# Tuning a minibinder against a DUF4277 protein

The target is a DUF4277 domain-containing protein from Actinomycetota, and the sequence used here may be a single domain of it.

Target sequence: MVKTRVMYGPPSVEKALGSLPMIADFCGRLGIAGVVDGLWPIREVARVSHGQVVEALIANRLTSPASVVRLENWARCWAVPEVLGIEPDALNDYRVGRLLLVLIRWSRVIRRS

Starting minibinder, 77 residues: MKYIRFYFGSSRRARRAARRMYRYARRKGIYAEFYLKHRKGRPPVYLVKLGPHPDRRELYDRLERKYRKHIEEVEEE

The site on the target includes a short strand from Val13 to Ala16, the loops on either side, the helical residues Ser19, Pro21 and Met22, and Ala79 and Glu82 further along the chain. The starting binder has no reliably predicted position on the target.

All structures and binding outcomes here are computed, and none has been measured in an experiment. Each step mutates the best design so far and is compared with it.

## 1. Y35H+L47H+E72K+E73D

Does Y35H+L47H+E72K+E73D help, hurt or make no difference?

Prediction: It makes essentially no difference. Histidines enter the binder's second and third strands, while its fourth strand has one charge reversed and one acid shortened. The binder still has no dependable placement, so there are no contacts to interpret. The starting design stays.

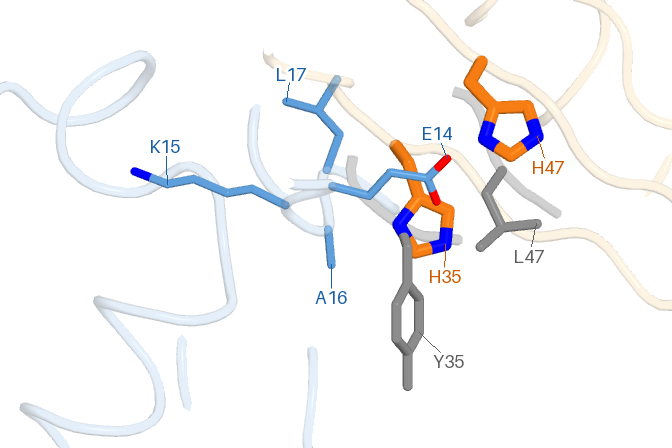
Y35H and L47H near target Glu14 to Leu17, with old side chains in gray, new ones in orange and target residues in blue. Throughout, dashed lines are the polar contacts of just the one model drawn; the discussion ignores those that don't recur across predictions.

## 2. Y35F+L36F+E72I+E73D

Does Y35F+L36F+E72I+E73D do anything to binding at all?

Prediction: Yes, it weakens modelled binding. The binder's second strand now carries neighboring phenylalanines, and its fourth loses a charge. Neither version docks convincingly, so contacts cannot explain the decline. The mutations are dropped.

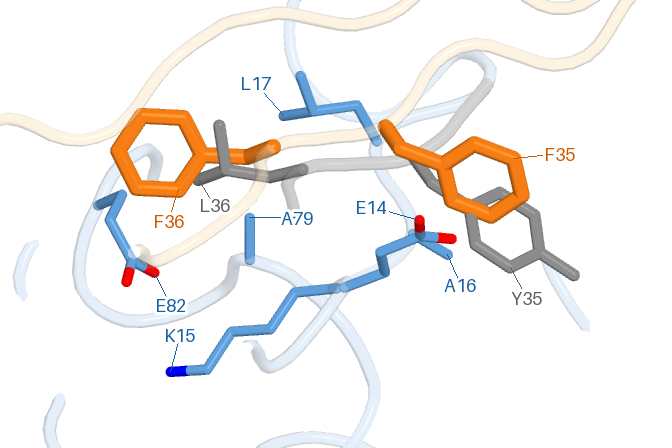
L36F and Y35F beside target Glu14 to Leu17, Ala79 and Glu82.

## 3. F34T+Y35E+H38I+L47K

Is F34T+Y35E+H38I+L47K something I'd regret ordering?

Prediction: Probably; binding is expected to get worse. Three hydrophobic or aromatic binder residues become polar or charged, while binder His38 becomes isoleucine. Losing nonpolar surface may matter, but without a trustworthy complex that is a guess. The starting design remains the best so far.

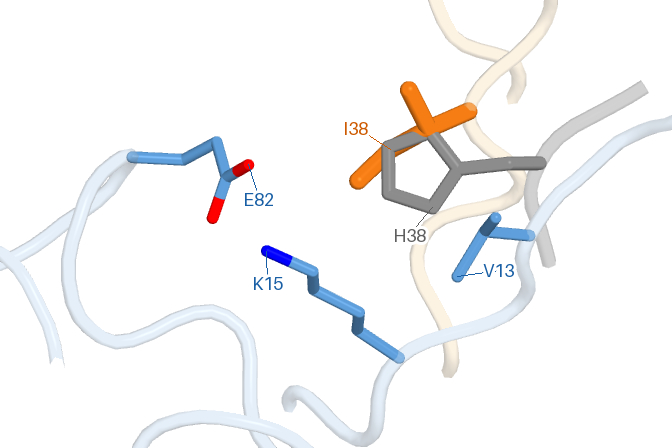
H38I with target Val13, Lys15 and Glu82.

## 4. Y35L

Does the Y35L variant enhance binding to the target?

Prediction: Yes, it greatly enhances computed binding. The binder now takes up a defined position. Along its second strand, Phe34, Leu36 and His38 form backbone hydrogen bonds with the target stretch from Val13 to Gly18, as paired strands do.

Binder Leu35 itself only brushes target Glu14 to Leu17, so its own contacts hardly explain the gain. Plausibly, a smaller nonpolar side chain lets the backbones meet where an aromatic ring gets in the way. Y35L is carried forward.

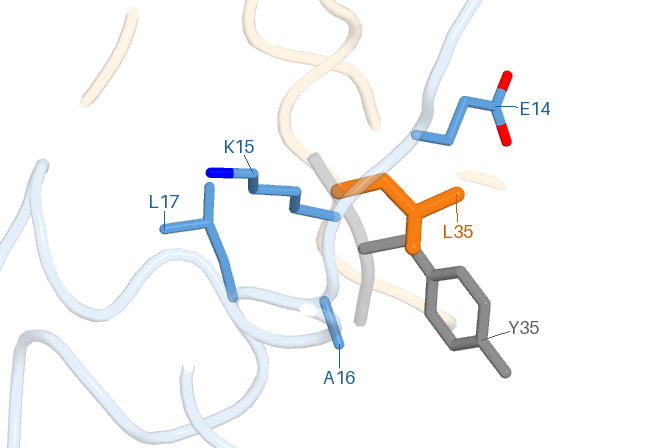
Y35L alongside target Glu14, Lys15, Ala16 and Leu17.

## 5. E76K

How does E76K rate: helpful, harmful or neutral?

Prediction: Neutral. Neither glutamate nor lysine at this position in the binder's fourth strand keeps a contact with the target, which may be why reversing the charge matters so little. Glu76 stays.

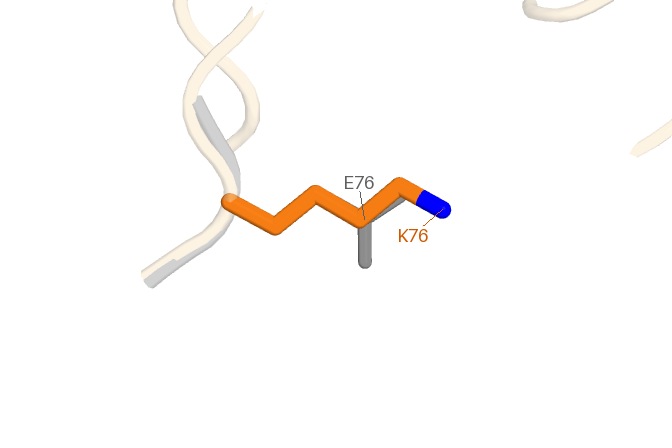
E76K, with the old binder laid onto the new pose and no target residue close enough to draw.

## 6. V74I

Does V74I have any effect on binding?

Prediction: Not really, it comes out neutral. Binder Val74 grazes target Lys3, Thr4 and Arg5, whereas the slightly larger isoleucine makes no lasting contact. Those light touches seem to contribute little, and the mutation is not kept.

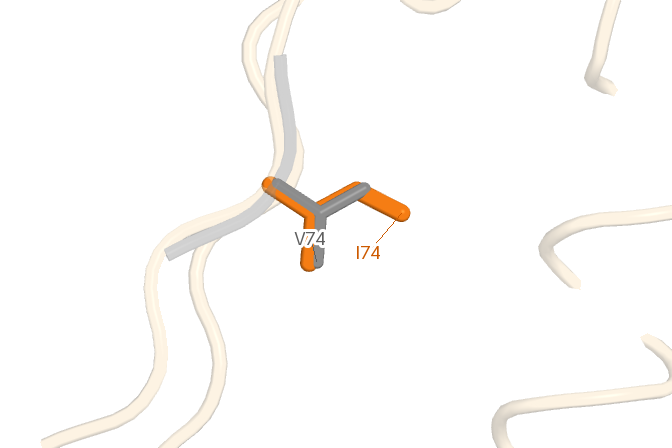
V74I, with the old binder superimposed on the new pose and no target residue within drawing range.

## 7. F34L+L35M+L36I+E75I

Would I regret ordering F34L+L35M+L36I+E75I, as far as binding goes?

Prediction: Not really; expected binding is about the same. Binder positions 34 and 36 keep their backbone hydrogen bonds. Met35 rests against target Glu14 and Lys15, Ile75 meets target Met7, and binder Tyr7 and Leu47 pick up target Glu14.

In exchange, binder Ile36 gives up target Leu17 and Ala79 for Lys15, and binder His38 stops packing against that lysine. Gains and losses appear to cancel, and the Y35L design stands.

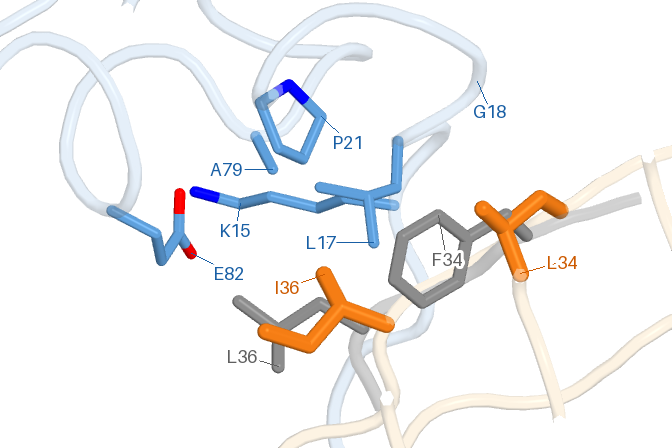
L36I and F34L among target Lys15, Leu17, Gly18, Pro21, Ala79 and Glu82.

## 8. Y22I

Does Y22I enhance the binder's hold on the target?

Prediction: No, it reduces modelled binding. Tyr22, in the binder's first helix, lies against target Gly18, a contact isoleucine does not maintain. Binder Leu36 also loses target Leu17, although binder Leu47 gains target Glu14.

Glycine leaves its backbone exposed, and a broad ring probably covers that surface better than a short, branched side chain. Tyr22 is retained.

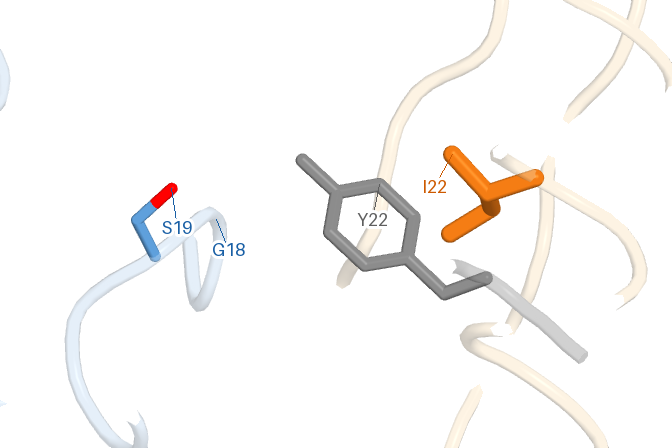
Y22I next to target Gly18 and Ser19.

## 9. Y22Q+L35F+V74N+E76Q

Is Y22Q+L35F+V74N+E76Q a help, a hindrance or neutral?

Prediction: It hurts badly. The binder no longer has a reliable placement. It loses the ring that covers target Gly18 and regains a ring at its own position 35. Steps 8 and 4 make both changes suspects, but their effects cannot be separated from those of the other two mutations. All are discarded.

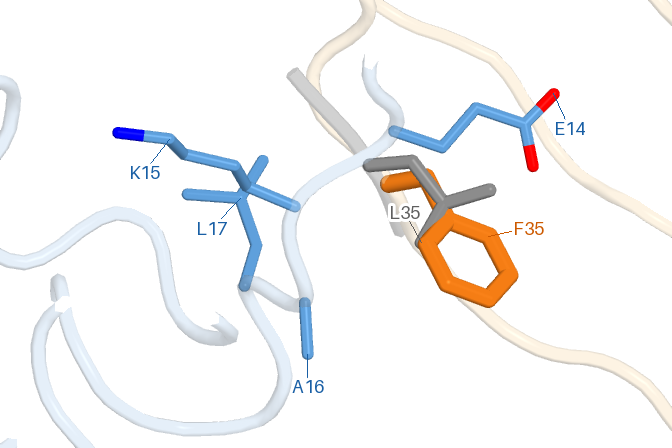
L35F with the target segment from Glu14 to Leu17.

## 10. R5Y+Y7L+L36A+E73R

Does R5Y+Y7L+L36A+E73R change binding at all?

Prediction: Yes, it sharply weakens computed binding, and no credible docking remains. Beforehand, binder Arg5 forms a salt bridge with target Glu14, and binder Leu36 nestles against target Leu17, Ala79 and Glu82. Alanine is probably too small to fill that space, though it is not tested alone. Nothing is carried forward.

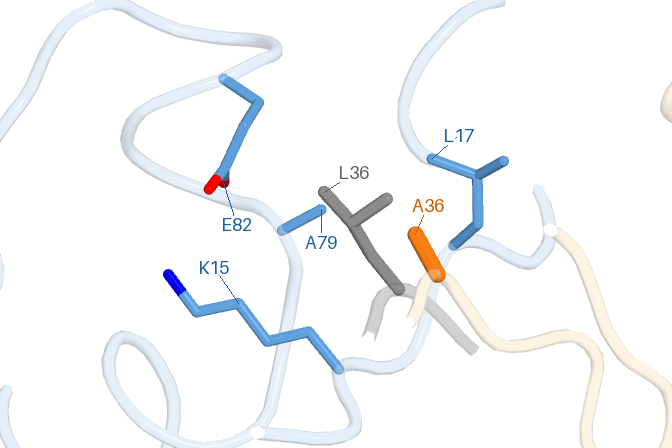
L36A facing target Lys15, Leu17, Ala79 and Glu82.

## 11. R5E+F34Y+R39N+Y60L

Would ordering R5E+F34Y+R39N+Y60L be a cause for regret?

Prediction: Not really; predicted binding is essentially unchanged. Binder position 5 loses its salt bridge to target Glu14, but the binder shifts and its Lys49 supplies one instead, which may compensate. Binder Tyr22 and Arg23 also reach target Met22.

Binder Tyr34 keeps phenylalanine's contacts with target Leu17 and Gly18, Asn39 skims target Ser12, and position 60 stays out of the interface. The Y35L design is still the best so far.

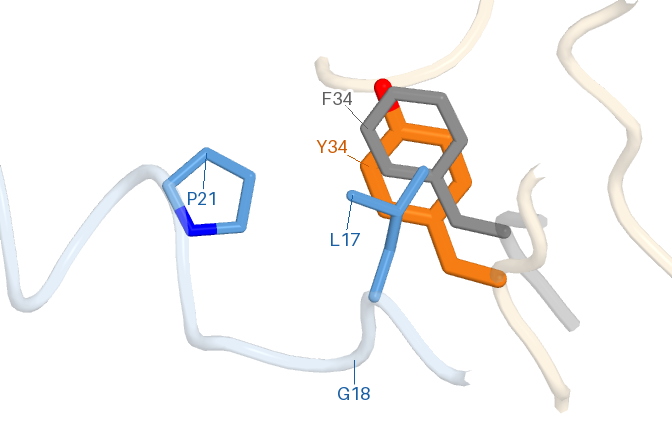
F34Y near target Leu17, Gly18 and Pro21.

## 12. R26Y+L36Y+E73L+E76P

Does the R26Y+L36Y+E73L+E76P variant improve binding?

Prediction: No, it greatly reduces expected binding. The binder loses its defined position. Tyrosine may be too bulky where binder Leu36 meets target Leu17, Ala79 and Glu82. Proline, which lacks a backbone hydrogen-bond donor, could also disturb the binder's fourth strand. Neither cause is isolated, and the set is dropped.

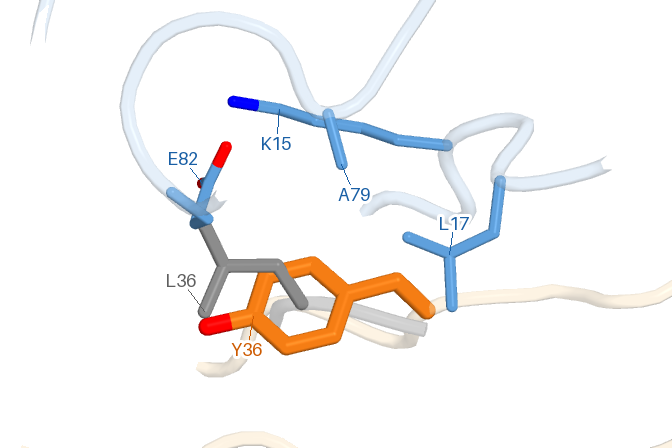
L36Y beside target Lys15, Leu17, Ala79 and Glu82.

## 13. R5Y+R19Y+Y22W+H38L

Does R5Y+R19Y+Y22W+H38L help, hurt or leave things level?

Prediction: It helps. In the binder's first helix, Tyr19 packs against target Met22, which arginine only grazes, and Trp22 keeps a ring over target Gly18. Aromatic faces generally suit both methionine and exposed backbone.

Binder Leu38 loses histidine's hydrogen bond to target Glu82, but preserves the backbone bond to target Val13 and the packing against Lys15 and Glu82. Binder Tyr5 gives up the salt bridge to target Glu14. Better nonpolar packing may outweigh these polar losses, though no single mutation can take the credit. All four join Y35L in the best design so far.

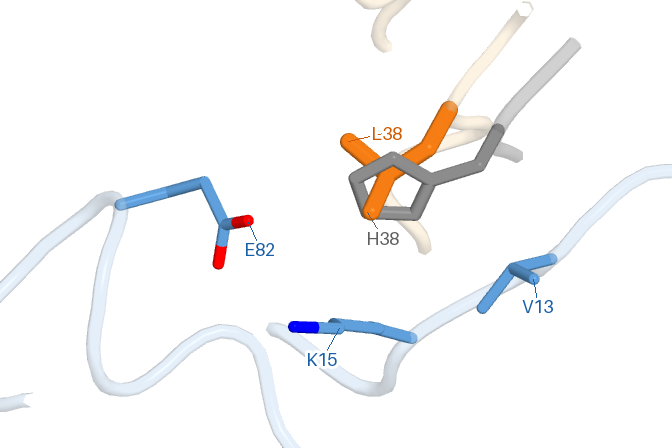
H38L alongside target Val13, Lys15 and Glu82.

## 14. L35M+L36I+L47Q+E75L

Does L35M+L36I+L47Q+E75L make any difference to binding?

Prediction: Yes, it weakens modelled binding. Binder Met35 and Ile36 lean on target Lys15, Leu75 reaches target Arg5, and position 47 still only skims target Glu14.

Binder Ile36 keeps its backbone bond but loses leucine's packing against target Leu17, Ala79 and Glu82, and binder Tyr19 comes away from target Met22. These losses may explain why this set falls behind while step 7, which shares L35M+L36I, holds level. The step 13 design stays.

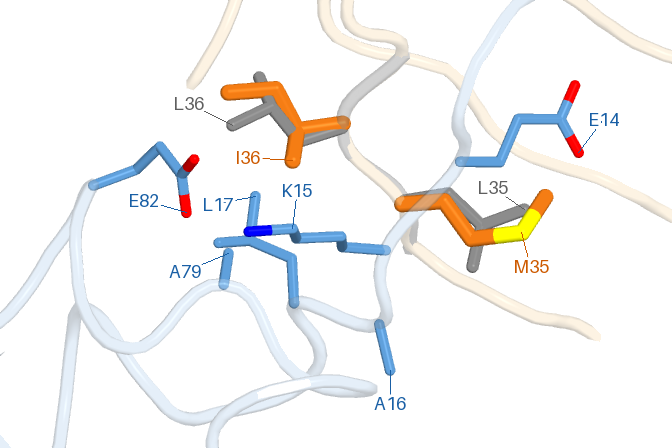
L36I and L35M with target Glu14 to Leu17, Ala79 and Glu82.

## 15. L35N+L36W+K37R+L38F

Is L35N+L36W+K37R+L38F an order I'd regret?

Prediction: Probably; computed binding gets much worse. The strand pairing survives, and target Glu14 even gains a hydrogen bond from binder Asn35 and a salt bridge from binder Arg37. However, binder Trp36 lacks leucine's contact with target Ala79, and Phe38 trades target Glu82 for Val13.

These modest changes do not fully explain so large a drop. The rings may fit poorly, or asparagine may be costly to pull out of water. None of the mutations is kept.

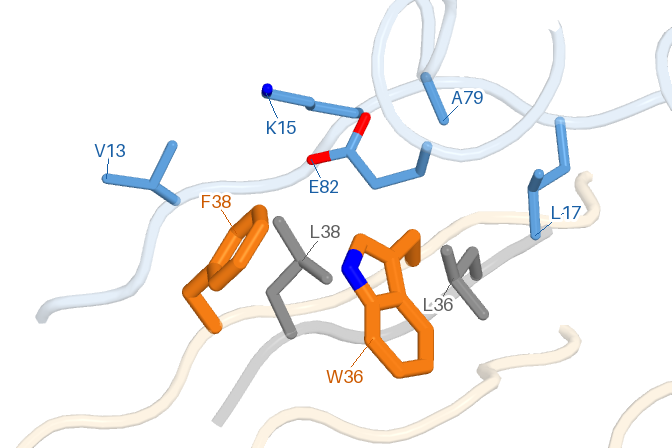
L36W and L38F among target Val13, Lys15, Leu17, Ala79 and Glu82.

## 16. E33D+R39Q+V74I+E76Q

Does the E33D+R39Q+V74I+E76Q variant enhance binding?

Prediction: Yes, it enhances modelled binding. Binder positions 74 and 76, previously without stable contacts, now both pack against target Val2. Ile74 forms a backbone hydrogen bond with target Lys3, and Gln76 does so with target Lys3 and Arg5.

Binder Glu73 adds a salt bridge to target Lys3, and binder Tyr5 and Tyr7 engage target Arg5. Binder Gln39 newly rests on target Ser12, while position 33 remains uninvolved. The gain plausibly comes from securing the target's N-terminal segment along the binder's fourth strand. V74I alone is neutral in step 6, so any benefit from it seems to depend on other changes. All four mutations are kept.

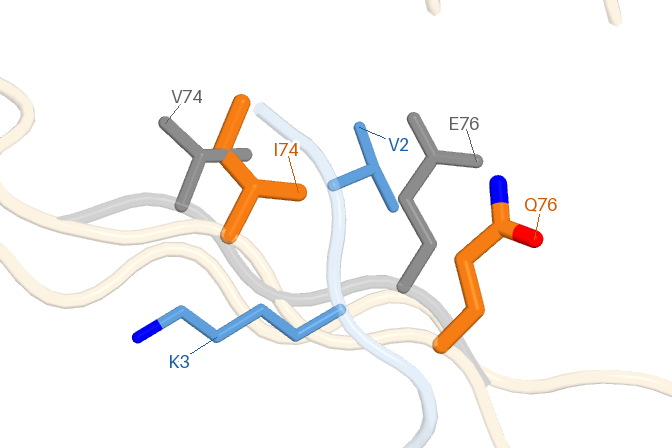
E76Q and V74I beside target Val2 and Lys3.

## The resulting design

The best design overall is R5Y+R19Y+Y22W+E33D+Y35L+H38L+R39Q+V74I+E76Q, built from steps 4, 13 and 16. It has a confidently modelled interface and is predicted to bind far better than the start.

Final sequence: MKYIYFYFGSSRRARRAAYRMWRYARRKGIYADFLLKLQKGRPPVYLVKLGPHPDRRELYDRLERKYRKHIEEIEQE

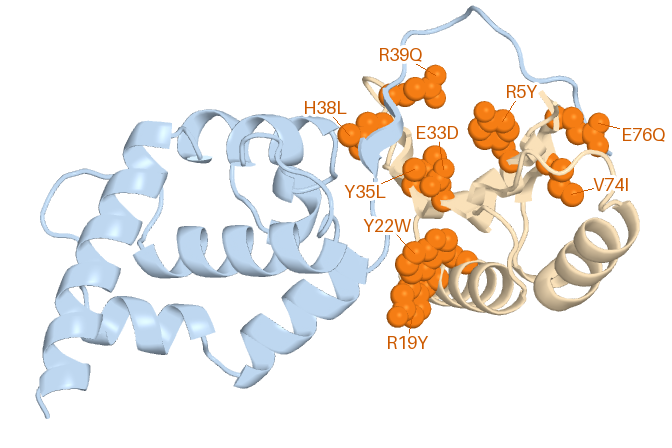
The whole final complex, with the target in pale blue, the binder in pale orange and side chains that differ from the start as orange spheres.

## What this target wants from a binder

The predictions favor backbone pairing in two places. Binder positions 34, 36 and 38 follow target Val13 to Gly18, and binder positions 74 and 76 follow target Val2 to Arg5.

On the binder's second strand, they favor leucine at 35, the one improvement traced to a single mutation, and leucine at 36 against target Leu17, Ala79 and Glu82. Binder position 34 appears to tolerate phenylalanine, tyrosine or leucine, and 38 takes leucine or histidine. In the binder's first helix, position 22 does best with an aromatic ring over target Gly18.

At the target's N-terminus, the favored arrangement sets binder Ile74 and Gln76 against target Val2. Binder Glu73 and Glu75 offer negative charges to target Lys3 and Arg5, and binder Tyr5 and Tyr7 also meet that arginine.

The predictions argue against removing the ring at binder position 22, placing aromatic or polar residues at 35, or putting alanine or an aromatic residue at 36, although much of this evidence comes from grouped mutations. They also discourage trading the second strand's leucines for extra polar contacts or bulk.